The target is a bacterial hemerythrin-like domain-containing protein, possibly a single domain of it.

Target sequence: MALKWKEQYSTGVWWQDKQHKELFDRLGMLLDALEHSRVREDISTLFEYLESYAIRHFSSEEASMERTGYSGRRAHSGEHRRFLQELAALKSEFEEAATLALIIKVQRQLAEWFVSHIGNMDKSLGAFLRAQEAKHEAVVNC

Starting nanobody, numbered sequentially rather than by an antibody scheme: DVQLQESGGGLVQAGGSLRLSCAASGSISRVVAMGWWRQAPGKEREFVARILSDGTTKLADSVKGRFTISIDSAENTLALQMNRLKPEDTAVYYCFALDSTRYWGQGTQVTVSS

Predicted starting complex, target first:
Amino acid sequence: MALKWKEQYSTGVWWQDKQHKELFDRLGMLLDALEHSRVREDISTLFEYLESYAIRHFSSEEASMERTGYSGRRAHSGEHRRFLQELAALKSEFEEAATLALIIKVQRQLAEWFVSHIGNMDKSLGAFLRAQEAKHEAVVNC
Amino acid sequence: DVQLQESGGGLVQAGGSLRLSCAASGSISRVVAMGWWRQAPGKEREFVARILSDGTTKLADSVKGRFTISIDSAENTLALQMNRLKPEDTAVYYCFALDSTRYWGQGTQVTVSS
């Protein structure tokens, strides 16, 4: 089951879209490696590859929410923290024992989280950021 | 495809040092990680070290503090600095690269005499 970027996931904010595409690519590599029972160390490496970018991406969104005073910042950042905790737990569980049950769990939890998070919280943030850009341009050009 | 060529193996006394190199060529733009595995006589291959494209490293517990992995960006080569070598480090060392699949080099022999 390959998770692929779809245009419906676009927030209209170019850096969000770019970073979301990278996240989908990295998640896809991990899921593919799990599905094909690749070497345990390779899968561990792909967990770290995904985790490192998720941290960077979430930091970018959180900095944007802080700078703009986005009212949804607390709830949005809370979801980011919970995801990173769950990802770290899945990675640790995998490093102890790679089981079929774990592979299914990773595939369902991570893929569903990204699609839901992007479609709800990131789109709301994206709309807010686009509105802030429009206000800033109007003020500067007066 | 990625092609890997190791060099720098040889015979060394216990306590000594060696530096292994691995030159990567071919379709390397999508390589996520590079690293080293080794296989001692009569044993299974084991992980030694790897480095991600962002520079993050991981080393096996048995070599932490003695081995260092790095990339020479000027030469597009992976390096493994091996210090305080022990007879137990005797093995064929294989370079690997990871993208959608795993690529292996031919291996280079490291022999540590007591």
């Amino acid at each position: 089951m390959a998770l692929k970027w779809k245009e419906q996931y676009s927030t209209g904010v170019w850096w969000q879209d770019k970073q979301h595409k990278e996240l989908f690519d990295r998640l896809g590599m991990l899921l593919d490696a799990l599905e094909h029972s690749r070497v345990r160390e390779d899968i561990s490496t792909l967990f770290e590859y995904l985790e490192s970018y998720a941290i960077r991406h979430f930091s970018s969104e959180e900095a944007s929410m802080e700078r703009t005073g986005y009212s949804g910042r607390r709830a949005h950042s809370g979801e980011h923290r919970r995801f990173l905790q769950e990802l770290a737990a899945l990675k640790s569980e995998f490093e102890e024992a790679a089981t079929l049950a774990l592979i299914i769990k990773v595939q369902r939890q991570l893929a569903e989280w990204f699609v839901s998070h992007i479609g709800n919280m990131d789109k709301s943030l994206g709309a807010f950021l686009r509105a802030q850009e429009a206000k800033h341009e109007a003020v500067v050009n007066c | 495809d990625v092609q890997l060529q190791e060099s720098g193996g040889g015979l060394v006394q216990a306590g000594g040092s060696l530096r292994l190199s691995c030159a990567a060529s071919g379709s390397i733009s999508r390589v996520v990680a590079m690293g080293w595995w080794r296989q001692a006589p009569g044993k299974e291959r084991e992980f030694v070290a790897r480095i991600l494209s962002d520079g993050t490293t991981k080393l096996a517990d048995s070599v932490k503090g003695r081995f260092t992995i790095s990339i020479d960006s000027a030469e597009n080569t992976l390096a493994l600095q091996m210090n305080r070598l022990k007879p137990e480090d005797t093995a064929v060392y294989y370079c690997f690269a990871l993208d959608s699949t795993r690529y292996w080099g031919q291996g280079t022999q490291v022999t540590v005499s007591s």

Every structure and outcome described here is computed, not measured.

## Step 1: Position 52

Q: What does L52->I do in the binder's CDR2?

A: It is predicted to be beneficial and becomes the best design so far. Leucine only grazes the target's T45, E48 and Y49, whereas isoleucine packs against T45 and E48. The two are the same size, so branching nearer the backbone probably suits this helical surface better.

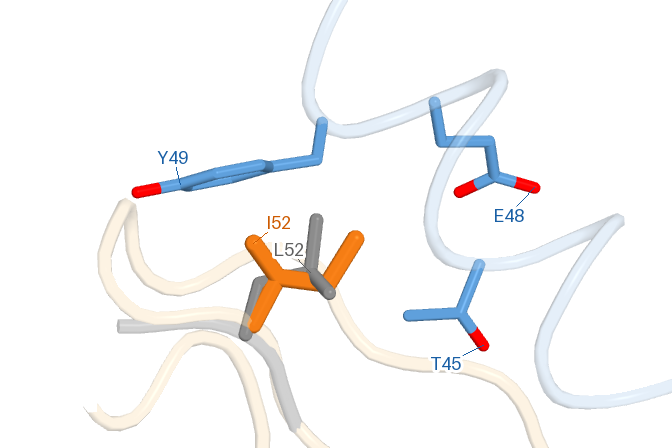
L52->I beside target T45, E48 and Y49, with the old side chain gray, the new one orange and target residues blue. Here and below, any dashes link polar atoms that lie close in one sampled model; the text counts only contacts that most of the models share.

## Step 2: Positions 54 and 98

Q: How does the binder fare with D54->T + L98->R?

A: It scores far below the best design so far and is discarded. D54 in CDR2 had hydrogen-bonded to target S52, and L98 in CDR3 had rested against target D42 and T45. The variant cannot be placed reliably on the target, and either change could be responsible.

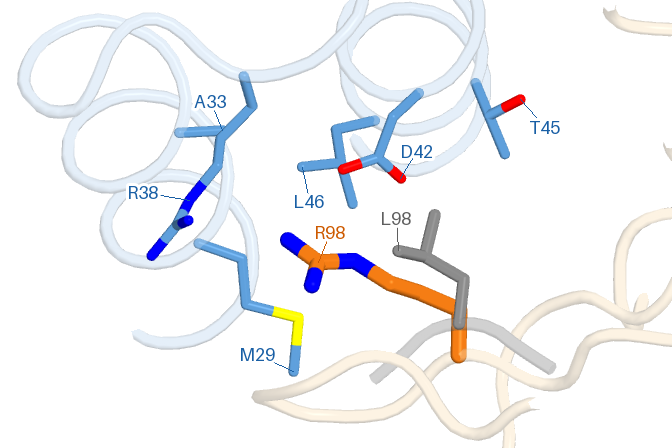
L98->R with nearby target residues, including D42, T45 and L46.

## Step 3: Position 33

Q: What follows from A33->K in CDR1?

A: Computed binding goes down sharply, and alanine stays. A33 makes only slight contact with target T45, yet with lysine no dependable pose emerges. A long, charged side chain may have no room here, despite the target's acidic residues nearby.

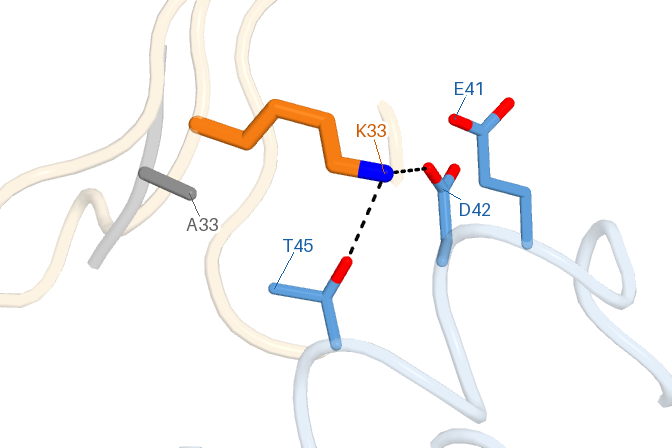
A33->K near target E41, D42 and T45.

## Step 4: Positions 32 and 102

Q: What is the effect of V32->A + R102->K?

A: The pair outperforms the best design so far in silico and replaces it. In CDR1, alanine still packs against target Y49 but gives up valine's contact with M29. In CDR3, lysine keeps the salt bridge to target D42 and also packs against it. The binder's framework W37 loses contact with target V39. A smaller residue at 32 may let the surfaces settle together, though this step cannot separate the two changes.

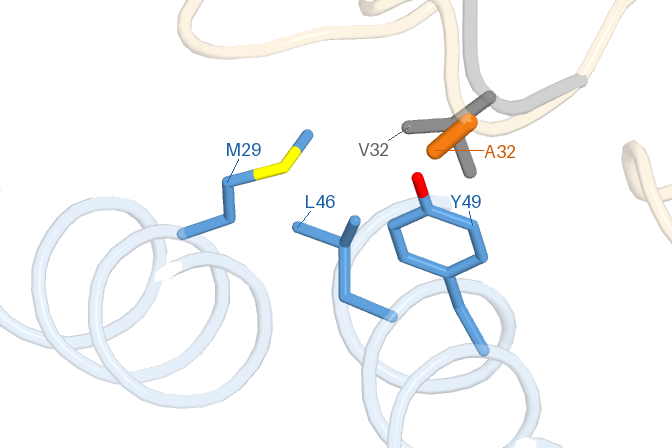
V32->A among target M29, L46 and Y49.

## Step 5: Position 50

Q: How does R50->K in CDR2 compare?

A: It is predicted to be highly damaging, so arginine is retained. R50 hydrogen-bonds to target T45 and forms a salt bridge with E48. Lysine does both, adds a salt bridge to E41 and packs against T45. The contacts therefore do not explain the loss, and a similar charge proves no guarantee of a similar result.

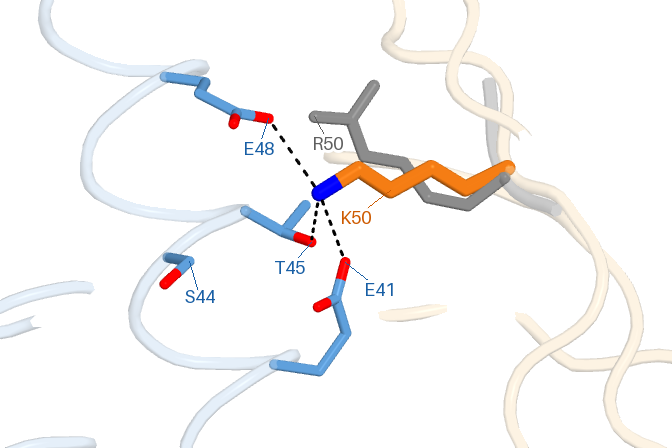
R50->K beside target E41, S44, T45 and E48.

## Step 6: Positions 32, 54, 100 and 102

Q: What happens with A32->L + D54->T + S100->Y + K102->Q?

A: The variant underperforms badly in silico and is set aside. Its pose is too uncertain to reveal new contacts. The replaced binder residues all had roles: A32 lay against target Y49, D54 hydrogen-bonded to S52, S100 made a backbone hydrogen bond to R38, and K102 paired with D42. Added bulk or lost charge could be at fault. D54->T also appeared in step 2, but again is not tested alone.

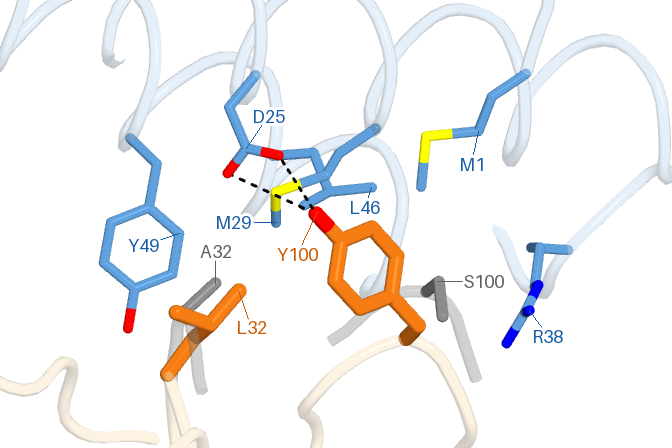
S100->Y and A32->L with target residues including D25, M29, R38 and Y49.

## Step 7: Positions 31, 32, 52 and 102

Q: Where does V31->I + A32->V + I52->L + K102->R leave the design?

A: Computed binding goes down, and the set is not kept. It amounts to the starting nanobody with isoleucine at 31, which loses valine's faint contact with target Y49. V32 regains target M29, but L52 packs only against E48, letting go of T45 and Y49. R102 keeps the salt bridge to D42 without the packing, and the binder's L98 loses target L46. The drop is consistent with undoing steps 1 and 4.

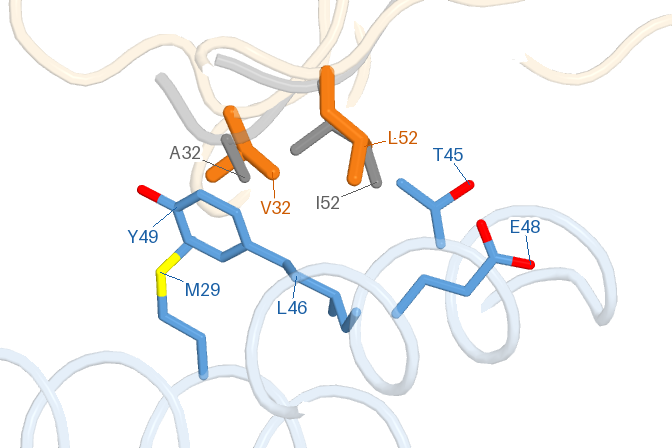
I52->L and A32->V near target M29, T45, L46, E48 and Y49.

## Step 8: Position 101

Q: What does T101->D do in CDR3?

A: It is predicted to be neutral, and threonine remains. Both residues merely brush target R38. Aspartate could in principle pair with that arginine, but no salt bridge appears.

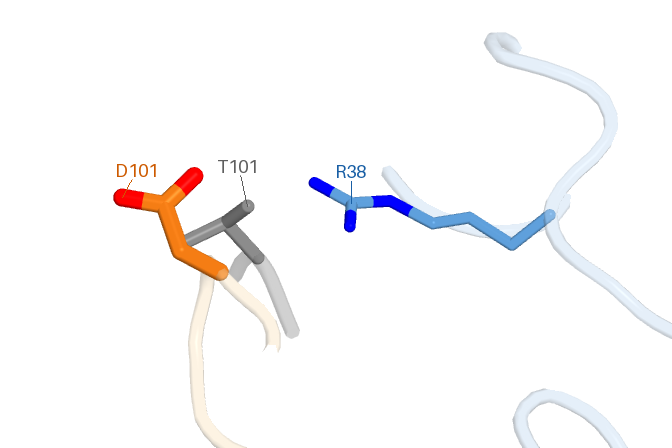
T101->D next to target R38.

## Step 9: Position 32

Q: What is the result of A32->V on its own?

A: Valine scores below alanine and is rejected. It touches more of the target, packing against M29 and L46 as well as Y49, but the binder's L98 loses its own contact with L46. The extra bulk may disturb the fit of neighboring residues. This isolates one change from step 4 and shows that alanine contributes to the predicted gain.

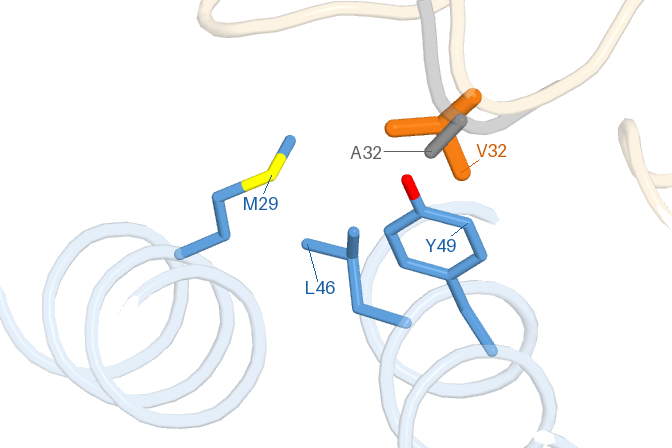
A32->V among target M29, L46 and Y49.

## Step 10: Position 99

Q: How does the design respond to D99->Y in CDR3?

A: The change is predicted to be tolerated, with no real gain, and is not adopted. Aspartate skims target M29 and R38, and tyrosine skims only M29. Such different residues probably perform alike because neither engages the target much.

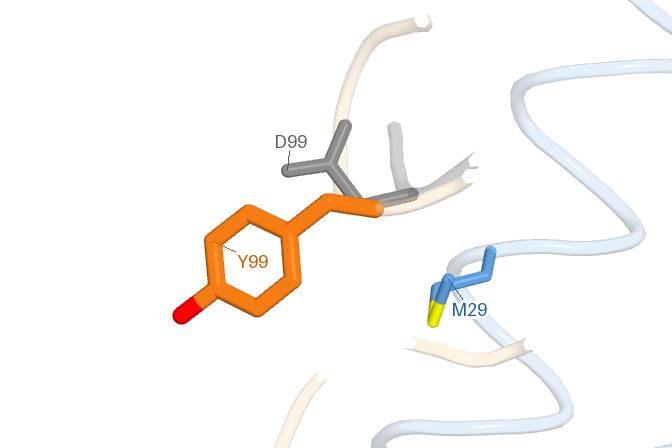
D99->Y near target M29.

## Step 11: Position 32

Q: What comes of A32->W?

A: Tryptophan is predicted to be strongly deleterious, so alanine stays. Alanine sits against target Y49, while the tryptophan variant has no trustworthy pose. Together with valine in step 9 and the leucine-containing variant in step 6, this suggests a tight space that favors a small residue.

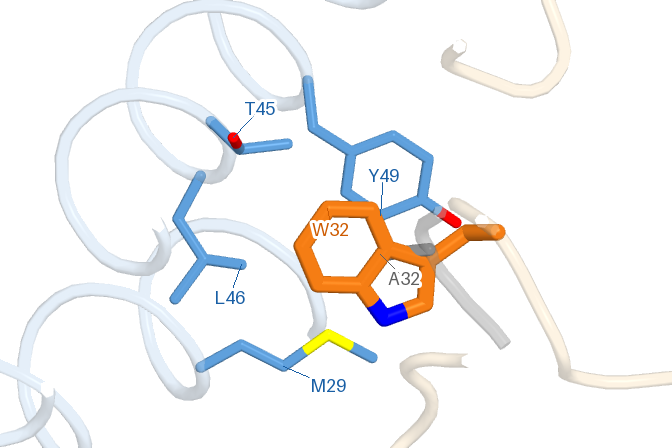
A32->W with target M29, T45, L46 and Y49.

## Step 12: Positions 53, 56, 99 and 100

Q: What do S53->T + T56->S + D99->S + S100->R do together?

A: Computed binding goes up, and all four enter the best design so far. In CDR2, T53 stays in light contact with target Y49 but loses serine's glancing touch on R26, and S56 remains at the edge of E48. In CDR3, S99 grazes target M29 and R38 as aspartate did.

R100 shows the largest difference. It keeps the backbone hydrogen bond to target R38, packs against G28 and M29, and reaches D25 with both a salt bridge and a hydrogen bond to its backbone. Arginine's length and charge suit that patch, but the gain can only be credited to the group.

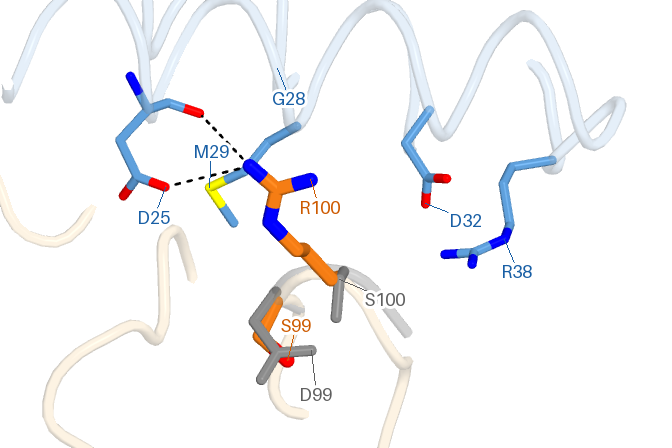
S100->R and D99->S near target D25, G28, M29, D32 and R38.

## Step 13: Position 28

Q: What difference does I28->T make in CDR1?

A: It scores about level with the best design so far and is not carried forward. Neither residue makes lasting contact with the target. Elsewhere, the binder's S99 gains a backbone hydrogen bond to target R38, without evident benefit.

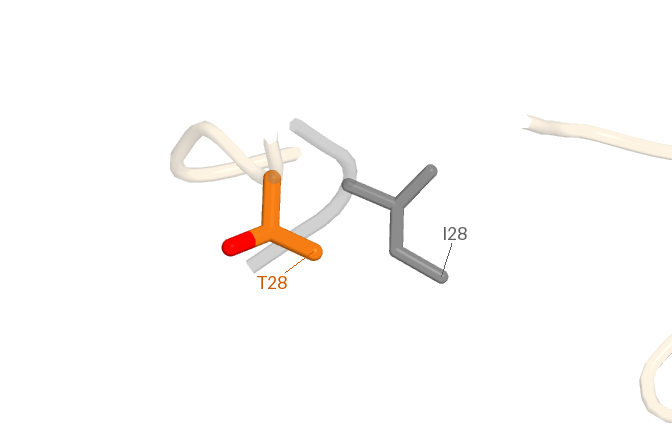
I28->T, with no target residue close enough to be drawn.

## Step 14: Positions 30, 56, 100 and 101

Q: How does R30->K + S56->G + R100->N + T101->V turn out?

A: Computed binding is essentially unchanged, and the existing design stands. R30 in CDR1 forms salt bridges with target E22 and D25 and hydrogen-bonds to Y49, while K30 only brushes M29. N100 retains just the backbone hydrogen bond to target R38. G56 loses the faint contact with E48, and V101 stays marginal beside R38.

Such losses might be expected to cost something. Moving the binder's R30 away from the like charge of target R26 may compensate, but the result casts doubt on how much R100's side chain contributed in step 12.

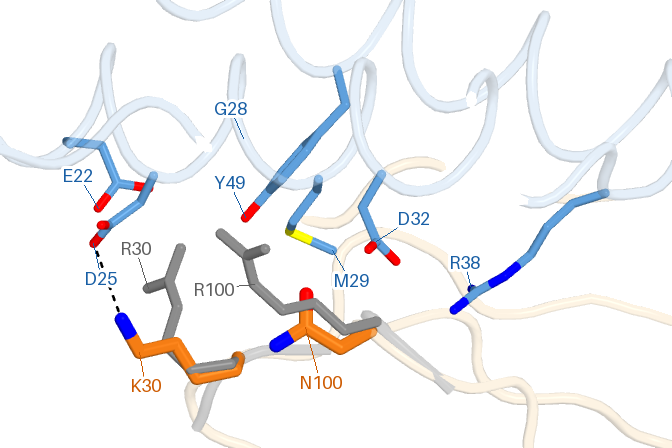
R100->N and R30->K with target residues including E22, D25, M29, R38 and Y49.

## Step 15: Positions 30, 50, 52 and 98

Q: What is the outcome of R30->S + R50->Y + I52->R + L98->R?

A: The combination scores far below the best design so far and is dropped. No reliable pose is found. Besides removing R30's salt bridges, it replaces R50, I52 and L98, which all contact target T45. Crowding that spot with a ring and long, charged side chains is a plausible cause, though no single change can be blamed.

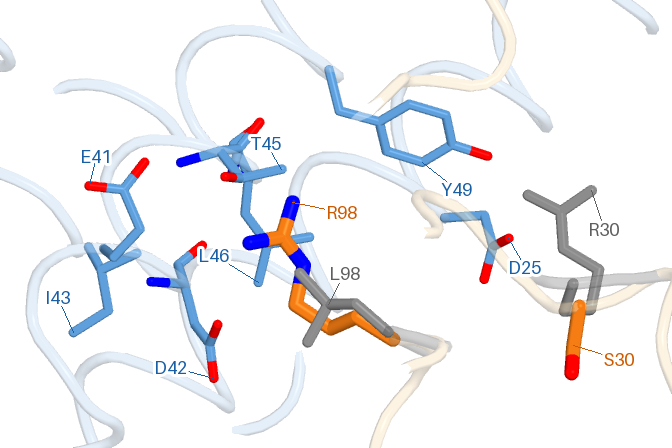
L98->R and R30->S, laid onto the earlier design's pose, with target residues including D25, D42, T45, L46 and Y49.

## Step 16: Position 30

Q: What does R30->K do alone?

A: It performs about the same in silico, and arginine is kept. Lysine holds the salt bridge to target D25 but gives up those interactions arginine made with E22 and Y49. It also avoids the close approach to positively charged target R26. These effects may cancel, or this edge of the interface may matter little.

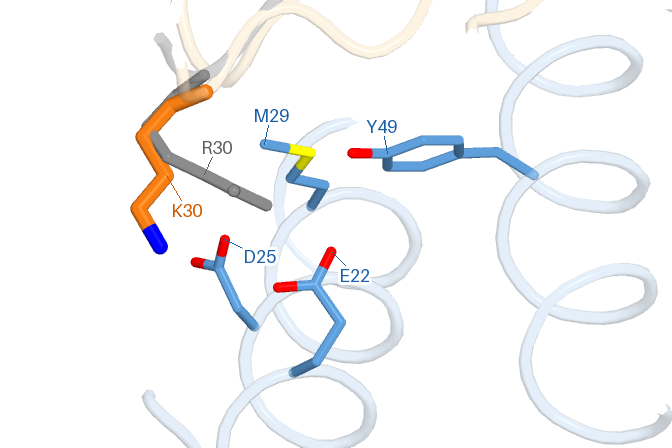
R30->K beside target E22, D25, M29 and Y49.

## Step 17: Position 50

Q: What happens with R50->D?

A: Computed binding goes down, so arginine stays. Aspartate keeps a hydrogen bond to target T45 but cannot form the salt bridge with E48. The binder's I52 also loses its packing on T45, and its K58 trades the salt bridge with target E41 for a hydrogen bond to T45. Charge alone cannot be the explanation, since lysine suffered a larger drop in step 5. Arginine's particular shape may help organize this region.

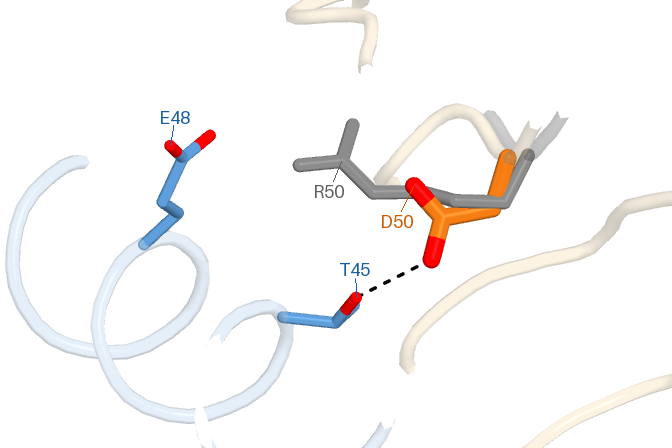
R50->D near target T45 and E48.

## Step 18: Positions 30, 33, 99 and 101

Q: How does the binder do with R30->T + A33->V + S99->N + T101->M?

A: The set is predicted to be very damaging and is not kept. T30 loses arginine's salt bridges and hydrogen bond and only skims target M29. N99 adds a backbone hydrogen bond to target R38, which M101 scarcely reaches. V33 and the binder's R50 now pack against target T45, while L98 loses T45 and R100 loses M29. Crowding at 33 would agree with step 3, but that remains an inference.

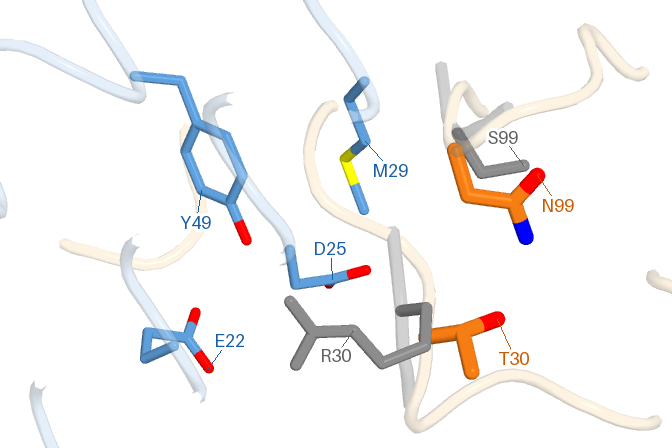
R30->T and S99->N near target E22, D25, M29 and Y49.

## The final design

The best design overall comes from step 12 and carries V32->A + L52->I + S53->T + T56->S + D99->S + S100->R + R102->K. It far outperforms the starting nanobody in silico, and its predicted interface is of moderate confidence.

Final sequence: DVQLQESGGGLVQAGGSLRLSCAASGSISRVAAMGWWRQAPGKEREFVARIITDGSTKLADSVKGRFTISIDSAENTLALQMNRLKPEDTAVYYCFALSRTKYWGQGTQVTVSS

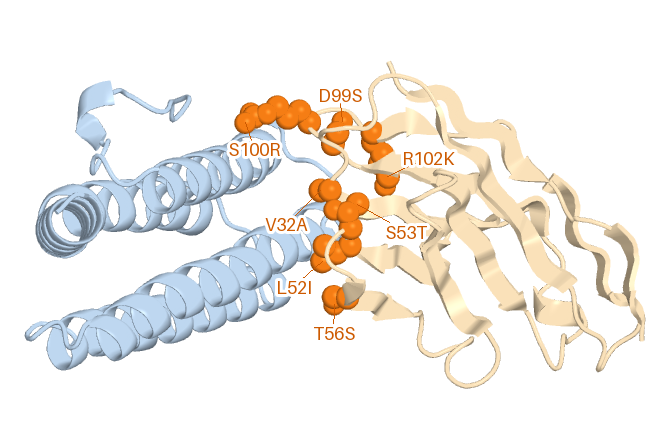
The final complex, with the target pale blue, the binder pale orange and side chains that differ from the start shown as orange spheres.

## What the predictions favor

The center of the site is the target's helical stretch from E41 to S52. Here the predictions favor a close fit: alanine at binder position 32 against Y49, alanine at 33 beside T45, and isoleucine at 52 across T45, E48 and Y49. The binder's L98 covers D42, T45 and L46. Both variants with arginine at 98 fare poorly, although each carries other changes.

Polar and charged residues surround this packing. Binder position 50 favors arginine specifically, facing target T45 and E48. The binder's K58 pairs with target E41, which framework W37 and F47 also contact, while K102 pairs with target D42 and D54 hydrogen-bonds to target S52. These latter positions are never changed alone, so their preferences are less certain.

The edges appear more forgiving. The binder's R30 and R100 reach target D25, but their salt bridges can be lost together, alongside other changes, with little predicted cost. Binder positions 28, 99 and 101 each accept the single change tried.

The predictions argue against enlarging binder positions 32 or 33, replacing R50, or judging a change by its added contacts alone.